# Shaping a nanobody against a KTSC domain protein

The starting design is a 119-residue nanobody modeled against a KTSC domain-containing protein from Bacteroidota. All structures and binding outcomes here are computed predictions, not measurements.

Target: MNFKIDNRTYEIIRATDVDRDGIGIELWDRDNQKLILEIFRHDDKKKLMFSCDKGELPLEVVERFLREFEERVGRKFQEDNWED

Starting nanobody: QVKLQESGGGLVQPGESLTLSCAVSVRGSISLDLGWYRQAPGKQREMVASISSDGGTIYLDSVKGRFTVSRDNTKNTVKLQMNSLKPEDTAIYYCNARSTSGLDADRYWGQGTQVTVSS

In silico complex, binder last:
Amino acid sequence: MNFKIDNRTYEIIRATDVDRDGIGIELWDRDNQKLILEIFRHDDKKKLMFSCDKGELPLEVVERFLREFEERVGRKFQEDNWED
Amino acid sequence: QVKLQESGGGLVQPGESLTLSCAVSVRGSISLDLGWYRQAPGKQREMVASISSDGGTIYLDSVKGRFTVSRDNTKNTVKLQMNSLKPEDTAIYYCNARSTSGLDADRYWGQGTQVTVSS
């Protein structure tokens, strides 16, 4: 999902990795192809963790990122059935 | 549903080459765009190269002409040939898969492999 605010293009995507049991949502700077924010839902640890790059973002970008987290990932912890 | 395992990182001198490899493990017949990202200490993770399921490639401007991404769908691998390495290329390199079909995630990351270019 791509959107533009103040002449900057952002992308919000759902992502997972091999090291963490769960799923997250990422905010990317589309113009520079760089990761800005992440919320990761650790299903094994039952924790929600936010991480961010240093610097400032328009508040509207942050608000949209949080809405996309709620709609596309959600707070309900789940068991990961991927084995080996 | 997708697992990624990088290899091939190491310590090299400027001007040398490395080949990174990523083994892709996926259940079922799923179309994937594959790629390489990197993250230096204290910096944002950034795209380095991507290769679509049909073979189209995109590169970070600073690596064009030096790095080449390729994939082997029979072996389920993606590789990054890194030539003319510079100290600025020092980073952890992550394999990445992006699904074009409706999986539970849009993107999958590997564990990363360290590339260090000393001076």

Numbering runs sequentially along each chain, without an antibody scheme. The nanobody's CDR3 loop and the following Trp109 pair backbone to backbone with the target's strand around Arg14 and Thr16. Framework residues Tyr37, Gln44, Arg45 and Met47 meet the target's Trp28 and its Gln33 to Leu35 stretch.

Every substitution below lies in the nanobody's CDR3. Each step is compared with the working design, the best so far, which stays in place unless a variant beats it.

## Step 1: arginine 98 to histidine, tyrosine 108 to glycine

Arg98 forms a salt bridge with target Glu11, and Tyr108 rests against target Thr16. What is the expected affinity change?

Result: A decrease. The model cannot place this variant confidently, and either substitution could be responsible.

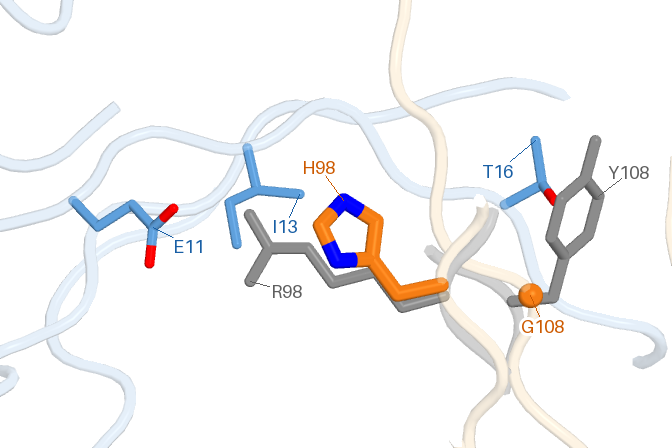
Histidine 98 and glycine 108 near Glu11, Ile13 and Thr16, with old side chains gray, new ones orange and target residues blue. Only one of the repeated predictions is pictured each time, with dashes for its possible hydrogen bonds; the description keeps to bonds found in a majority of the models.

## Step 2: serine 101 to arginine, arginine 107 to histidine

Ser101 has no steady partner. Arg107 lies against target Ile13, Ala15 and Trp28 and forms a salt bridge with Glu26. Is this variant predicted to bind more strongly?

Result: Yes, much more strongly, and it becomes the working design. His107 keeps the packing and backbone pairing and hydrogen-bonds to Glu26, while Arg101 finds no steady partner. This step alone cannot divide the credit.

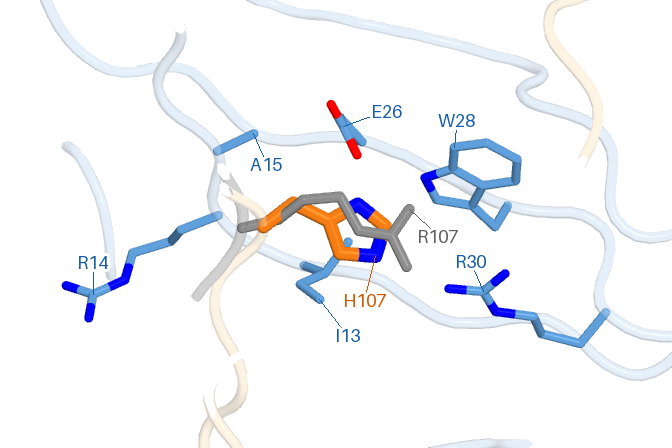
Arginine 107 to histidine, beside target Ile13, Ala15, Glu26 and Trp28.

## Step 3: arginine 98 to tryptophan

Arg98 pairs with target Glu11, close to the like-charged Arg30. Would the model prefer this variant?

Result: No, the working design is predicted to bind far better. No reliable pose emerges. Tryptophan cannot form the salt bridge, which probably matters more than relieving repulsion from Arg30.

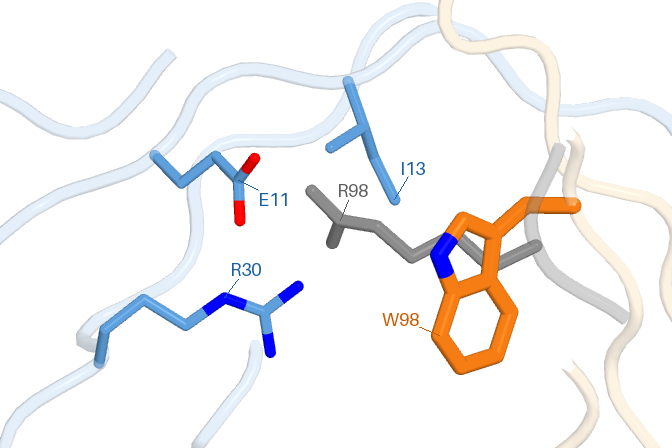
Arginine 98 to tryptophan, near target Glu11, Ile13 and Arg30.

## Step 4: histidine 107 to arginine

His107 sits against target Ile13, Ala15 and Trp28 and hydrogen-bonds to Glu26. How is affinity expected to change?

Result: A large decrease, although the Glu26 salt bridge returns. This isolates histidine's contribution to step 2. A compact side chain probably suits this largely hydrophobic site better than a long, charged one.

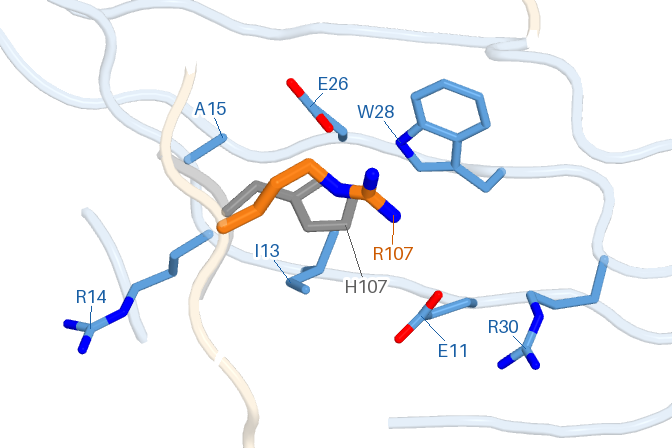
Histidine 107 to arginine, among target Ile13, Ala15, Glu26 and Trp28.

## Step 5: tyrosine 108 to leucine

Tyr108 now only brushes target Thr16. Is this variant a stronger binder in the model?

Result: No, weaker. Leucine makes fuller contact with Thr16, so the contacts do not explain the loss.

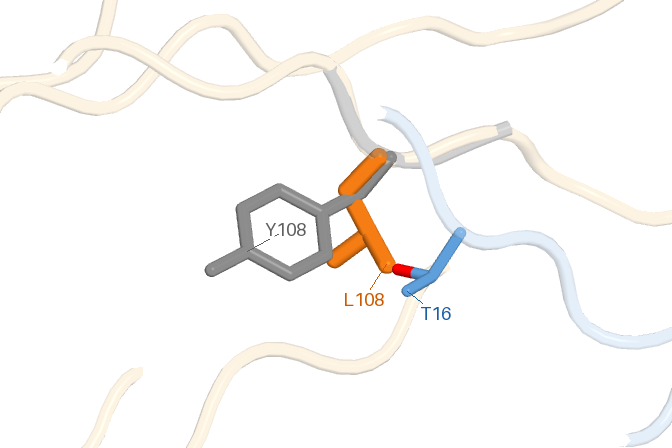
Tyrosine 108 to leucine, beside target Thr16.

## Step 6: arginine 98 to isoleucine, histidine 107 to tyrosine

Arg98 and His107 engage the target's Glu11 and Glu26, respectively. Would this variant be favored?

Result: No, the working design is predicted to bind much better, and the variant's placement is uncertain. Losing the salt bridge and enlarging residue 107 could both contribute.

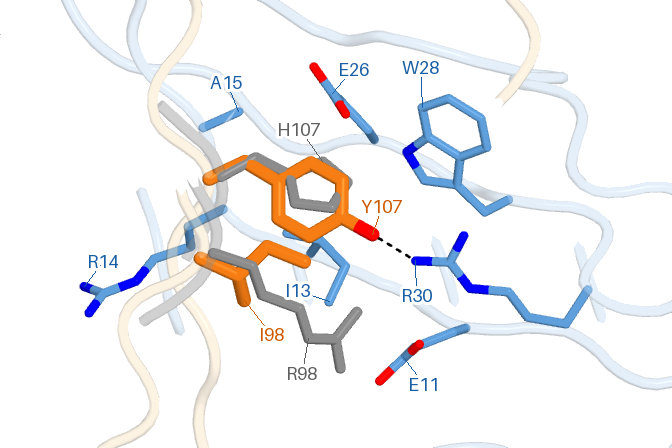
Isoleucine 98 and tyrosine 107, near target Glu11, Glu26 and Trp28.

## Step 7: aspartate 104 to threonine

Asp104 grazes Arg72 in a target helix. What is the expected affinity change?

Result: None to speak of. Threonine packs against Arg72, but the working design stays. The charge at 104 appears dispensable.

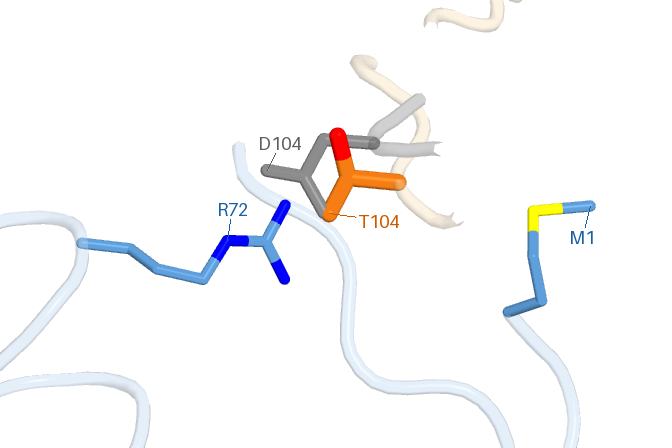
Aspartate 104 to threonine, near target Met1 and Arg72.

## Step 8: alanine 105 to serine, aspartate 106 to glutamate

Ala105 touches target Ile13, and Asp106 forms a salt bridge with target Arg14. Is stronger binding predicted?

Result: No, equivalent binding. Serine only skims Ile13, while glutamate preserves the bridge, suggesting that either acid can reach Arg14.

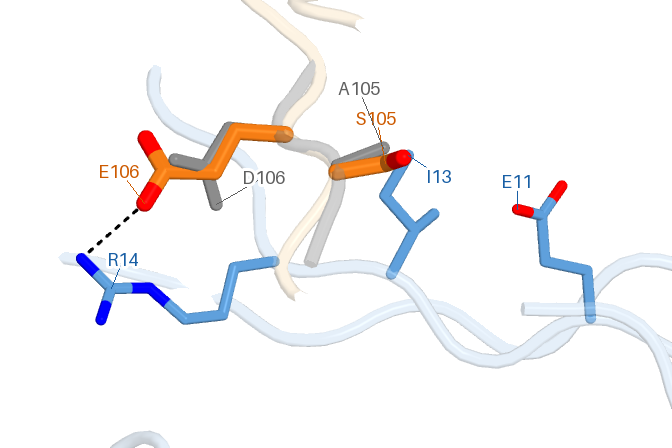
Serine 105 and glutamate 106, near target Ile13 and Arg14.

## Step 9: histidine 107 to tryptophan

His107 combines packing on target Ile13, Ala15 and Trp28 with a hydrogen bond to Glu26. Would the model prefer this variant?

Result: No, the working design is expected to bind far better. Tryptophan touches the same hydrophobic residues but loses the Glu26 bond, and its double ring may be too bulky.

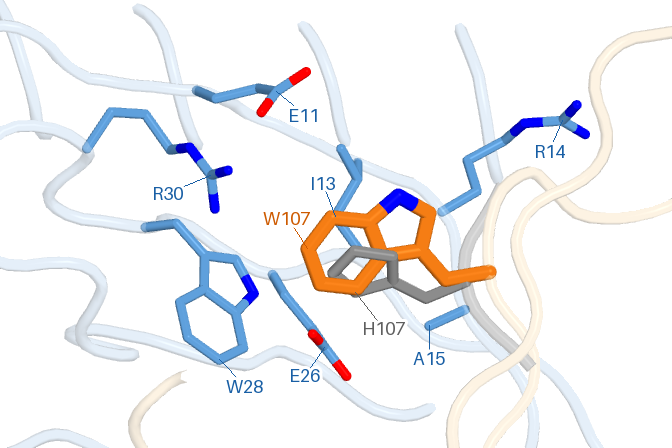
Histidine 107 to tryptophan, beside target Ile13, Ala15, Glu26 and Trp28.

## Step 10: aspartate 106 to asparagine, tyrosine 108 to aspartate

Asp106 pairs with target Arg14, while Tyr108 lightly touches Thr16. How should predicted affinity change?

Result: A large decrease, with no dependable pose. Asparagine cannot form a salt bridge and aspartate replaces a ring with a charge, but their effects cannot be separated.

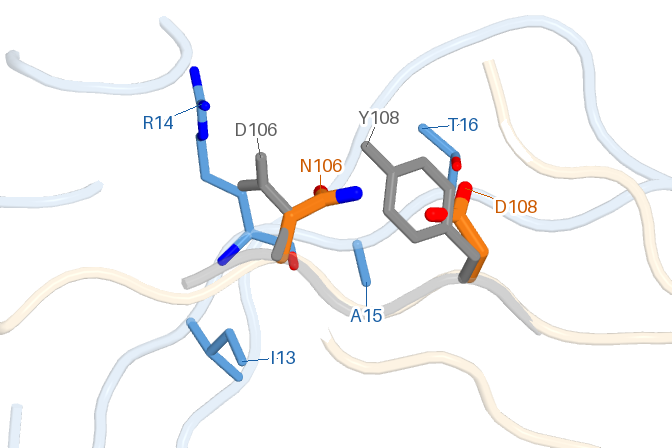
Asparagine 106 and aspartate 108, overlaid on the earlier design's pose near target Arg14 and Thr16.

## Step 11: serine 99 to tyrosine

Ser99 makes no lasting contact with the target. Is this variant predicted to bind more strongly?

Result: Yes, and it becomes the working design. Tyrosine makes no lasting contact either, and the nanobody's Arg101 now lies near the like-charged target Arg14. The contacts do not explain the gain, though tyrosine might steady the loop.

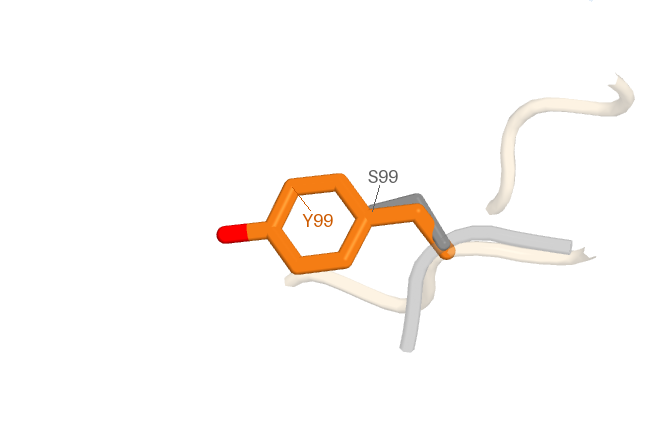
Serine 99 to tyrosine, with no target residue close enough to draw.

## Step 12: aspartate 104 to glutamate, tyrosine 108 to glutamine

Asp104 grazes target Met1 and Arg72, and Tyr108 grazes Thr16. Would this variant be favored?

Result: No, the working design is predicted to bind better. Glu104 and Asp106 gain salt bridges to Arg72, and Gln108 hydrogen-bonds to Thr16. Losing the tyrosine may outweigh these additions.

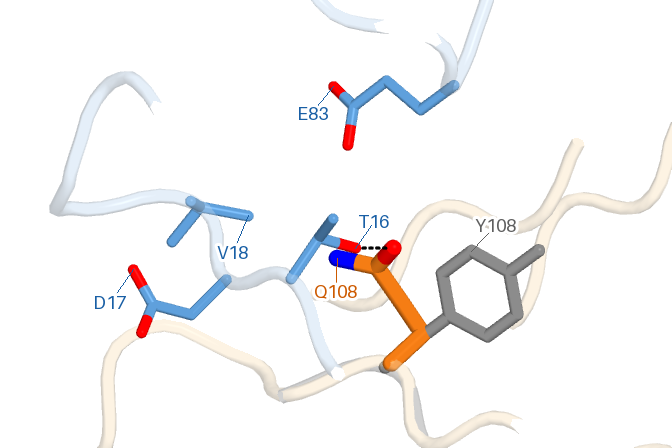
Tyrosine 108 to glutamine, near target Thr16, Asp17 and Val18.

## Step 13: arginine 101 to serine, aspartate 106 to glutamate

Arg101 sits near target Arg14, the salt-bridge partner of Asp106. What is the expected affinity change?

Result: Essentially none, so the working design stays. Serine removes the like-charge encounter and glutamate keeps the bridge. Arg101 seems to contribute little.

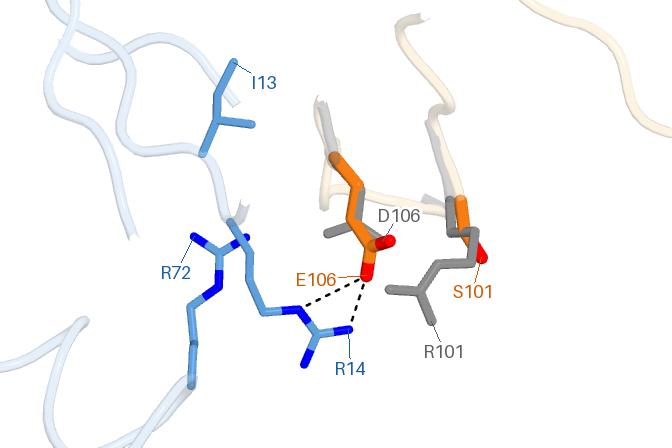
Serine 101 and glutamate 106, near target Arg14 and Arg72.

## Step 14: aspartate 106 to proline, tyrosine 108 to phenylalanine

Asp106 offsets the charge of target Arg14, and Tyr108 brushes Thr16. Is this a stronger binder in the model?

Result: No, much weaker. Proline and phenylalanine pack against those same residues. Asp104 takes over the Arg14 bridge, while Arg98 loses target Glu11. Proline may distort the loop, though it is not tested alone.

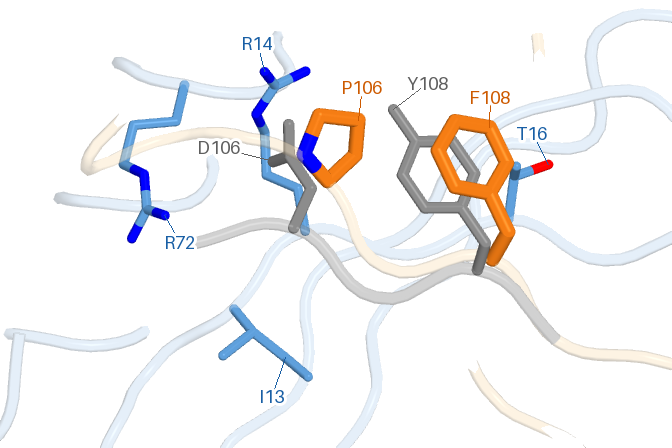
Proline 106 and phenylalanine 108, near target Arg14 and Thr16.

## Step 15: histidine 107 to arginine, with tyrosine 99 present

His107 still lies against target Ile13, Ala15 and Trp28, bonded to Glu26. Would the model prefer arginine in this setting?

Result: No, the working design is predicted to bind far better. Arginine bridges to Glu26 but approaches the positive target Arg30, and the nanobody's Leu103 loses target Met1. The longer side chain again seems a poor fit.

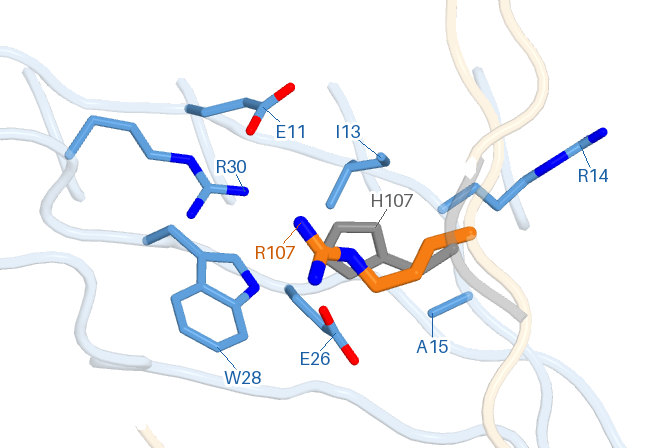
Histidine 107 to arginine, near target Glu26, Trp28 and Arg30.

## Step 16: leucine 103 to isoleucine

Leu103 packs against target Met1, and their backbones share a hydrogen bond. How is affinity expected to change?

Result: A decrease. Isoleucine loses the bond and scarcely reaches Met1, perhaps because branching next to the backbone hinders close approach.

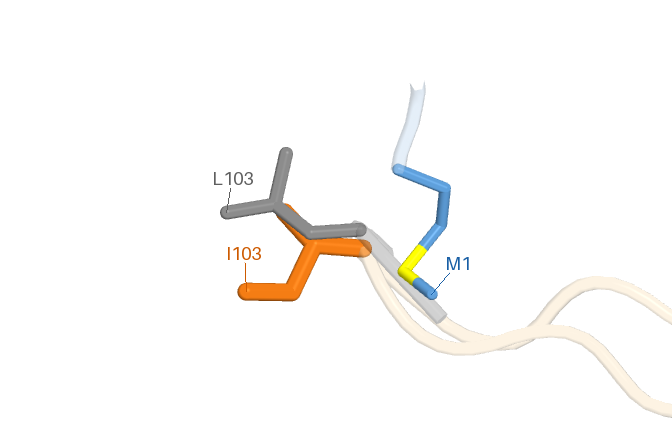
Leucine 103 to isoleucine, beside target Met1.

## Step 17: glycine 102 to alanine, tyrosine 108 to glycine

Gly102 and Tyr108 lightly touch target Met1 and Thr16, respectively. Is stronger binding predicted?

Result: No, much weaker binding. Ala102 and Leu103 both lose Met1, although Asp104 gains a salt bridge to target Arg72. Either substitution could reshape the loop.

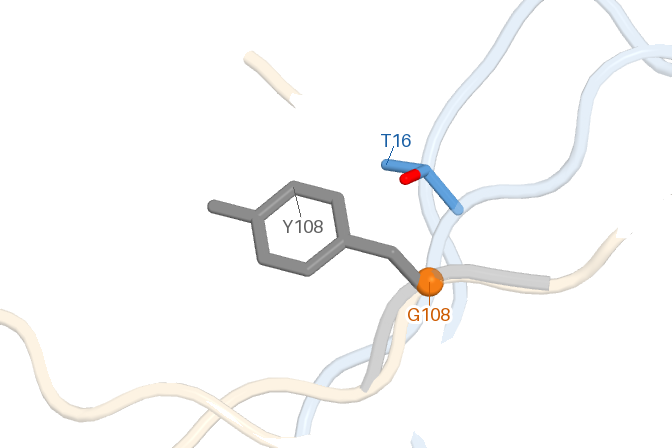
Tyrosine 108 to glycine, beside target Thr16.

## Step 18: glycine 102 to serine

Gly102 only skims target Met1. Would this variant be favored?

Result: No, the working design is expected to bind far better, and the variant cannot be placed confidently. The loop may need a backbone turn that glycine adopts most easily.

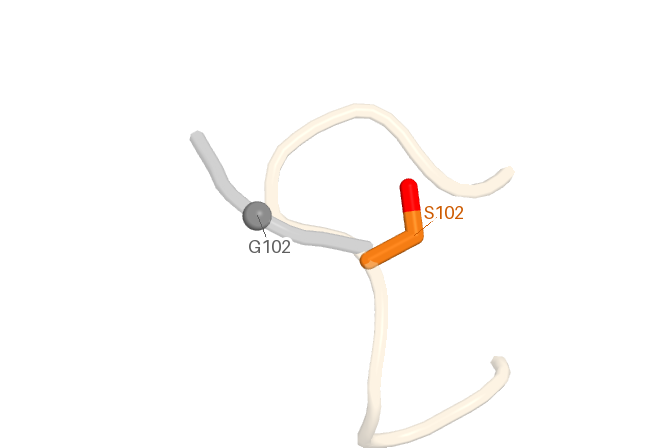
Glycine 102 to serine, with no target residue near enough to show.

## Step 19: arginine 101 to glutamine, histidine 107 to leucine

Arg101 lies near target Arg14, while His107 contacts Ile13, Ala15, Glu26 and Trp28. What is the expected affinity change?

Result: None to speak of, so the working design stays. Glutamine has no steady partner. Leucine keeps Ile13, Ala15 and the backbone pairing but loses Glu26 and Trp28. Modest size may matter more than the Glu26 bond, unless removing Arg101 masks a cost.

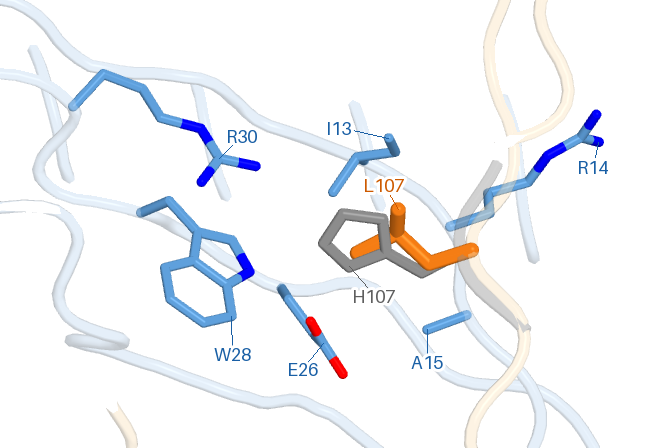
Histidine 107 to leucine, near target Ile13, Ala15, Glu26 and Trp28.

## The resulting design

The best design comes from step 11 and carries Tyr99, Arg101 and His107. It is predicted to bind far better than the starting nanobody, with a confidently modeled interface.

Final nanobody: QVKLQESGGGLVQPGESLTLSCAVSVRGSISLDLGWYRQAPGKQREMVASISSDGGTIYLDSVKGRFTVSRDNTKNTVKLQMNSLKPEDTAIYYCNARYTRGLDADHYWGQGTQVTVSS

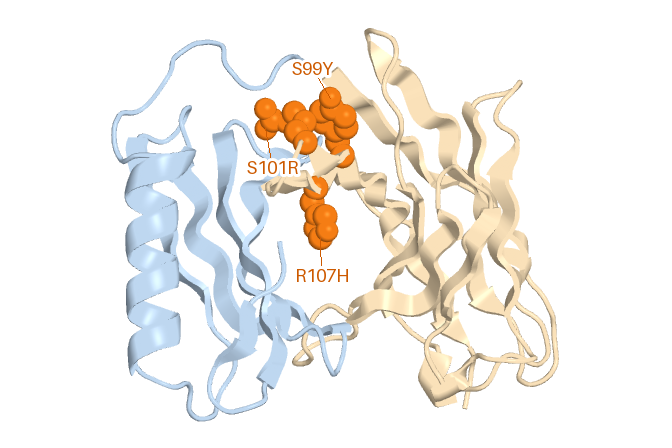
The final complex, with the target pale blue, the nanobody pale orange and the changed side chains as orange spheres.

## What this target wants

The predictions favor backbone pairing along the target's Arg14 to Val18 stretch through nanobody residues 107 and 109. Framework contacts with target Trp28 and Gln33 to Leu35 complete the interface, though no substitution tests them.

At nanobody position 107, they favor a compact side chain against target Ile13 and Ala15: histidine, or possibly leucine, but not arginine or tryptophan. They also favor arginine at 98 for target Glu11, an acid at 106 for Arg14, and leucine at 103 for Met1.

Gly102, Tyr99 and Tyr108 are favored despite little direct contact, possibly for loop shape, while positions 101, 104 and 105 look more tolerant. The predictions argue against trading away these favored residues for extra contacts, since a new salt bridge or hydrogen bond can still accompany weaker modeled binding.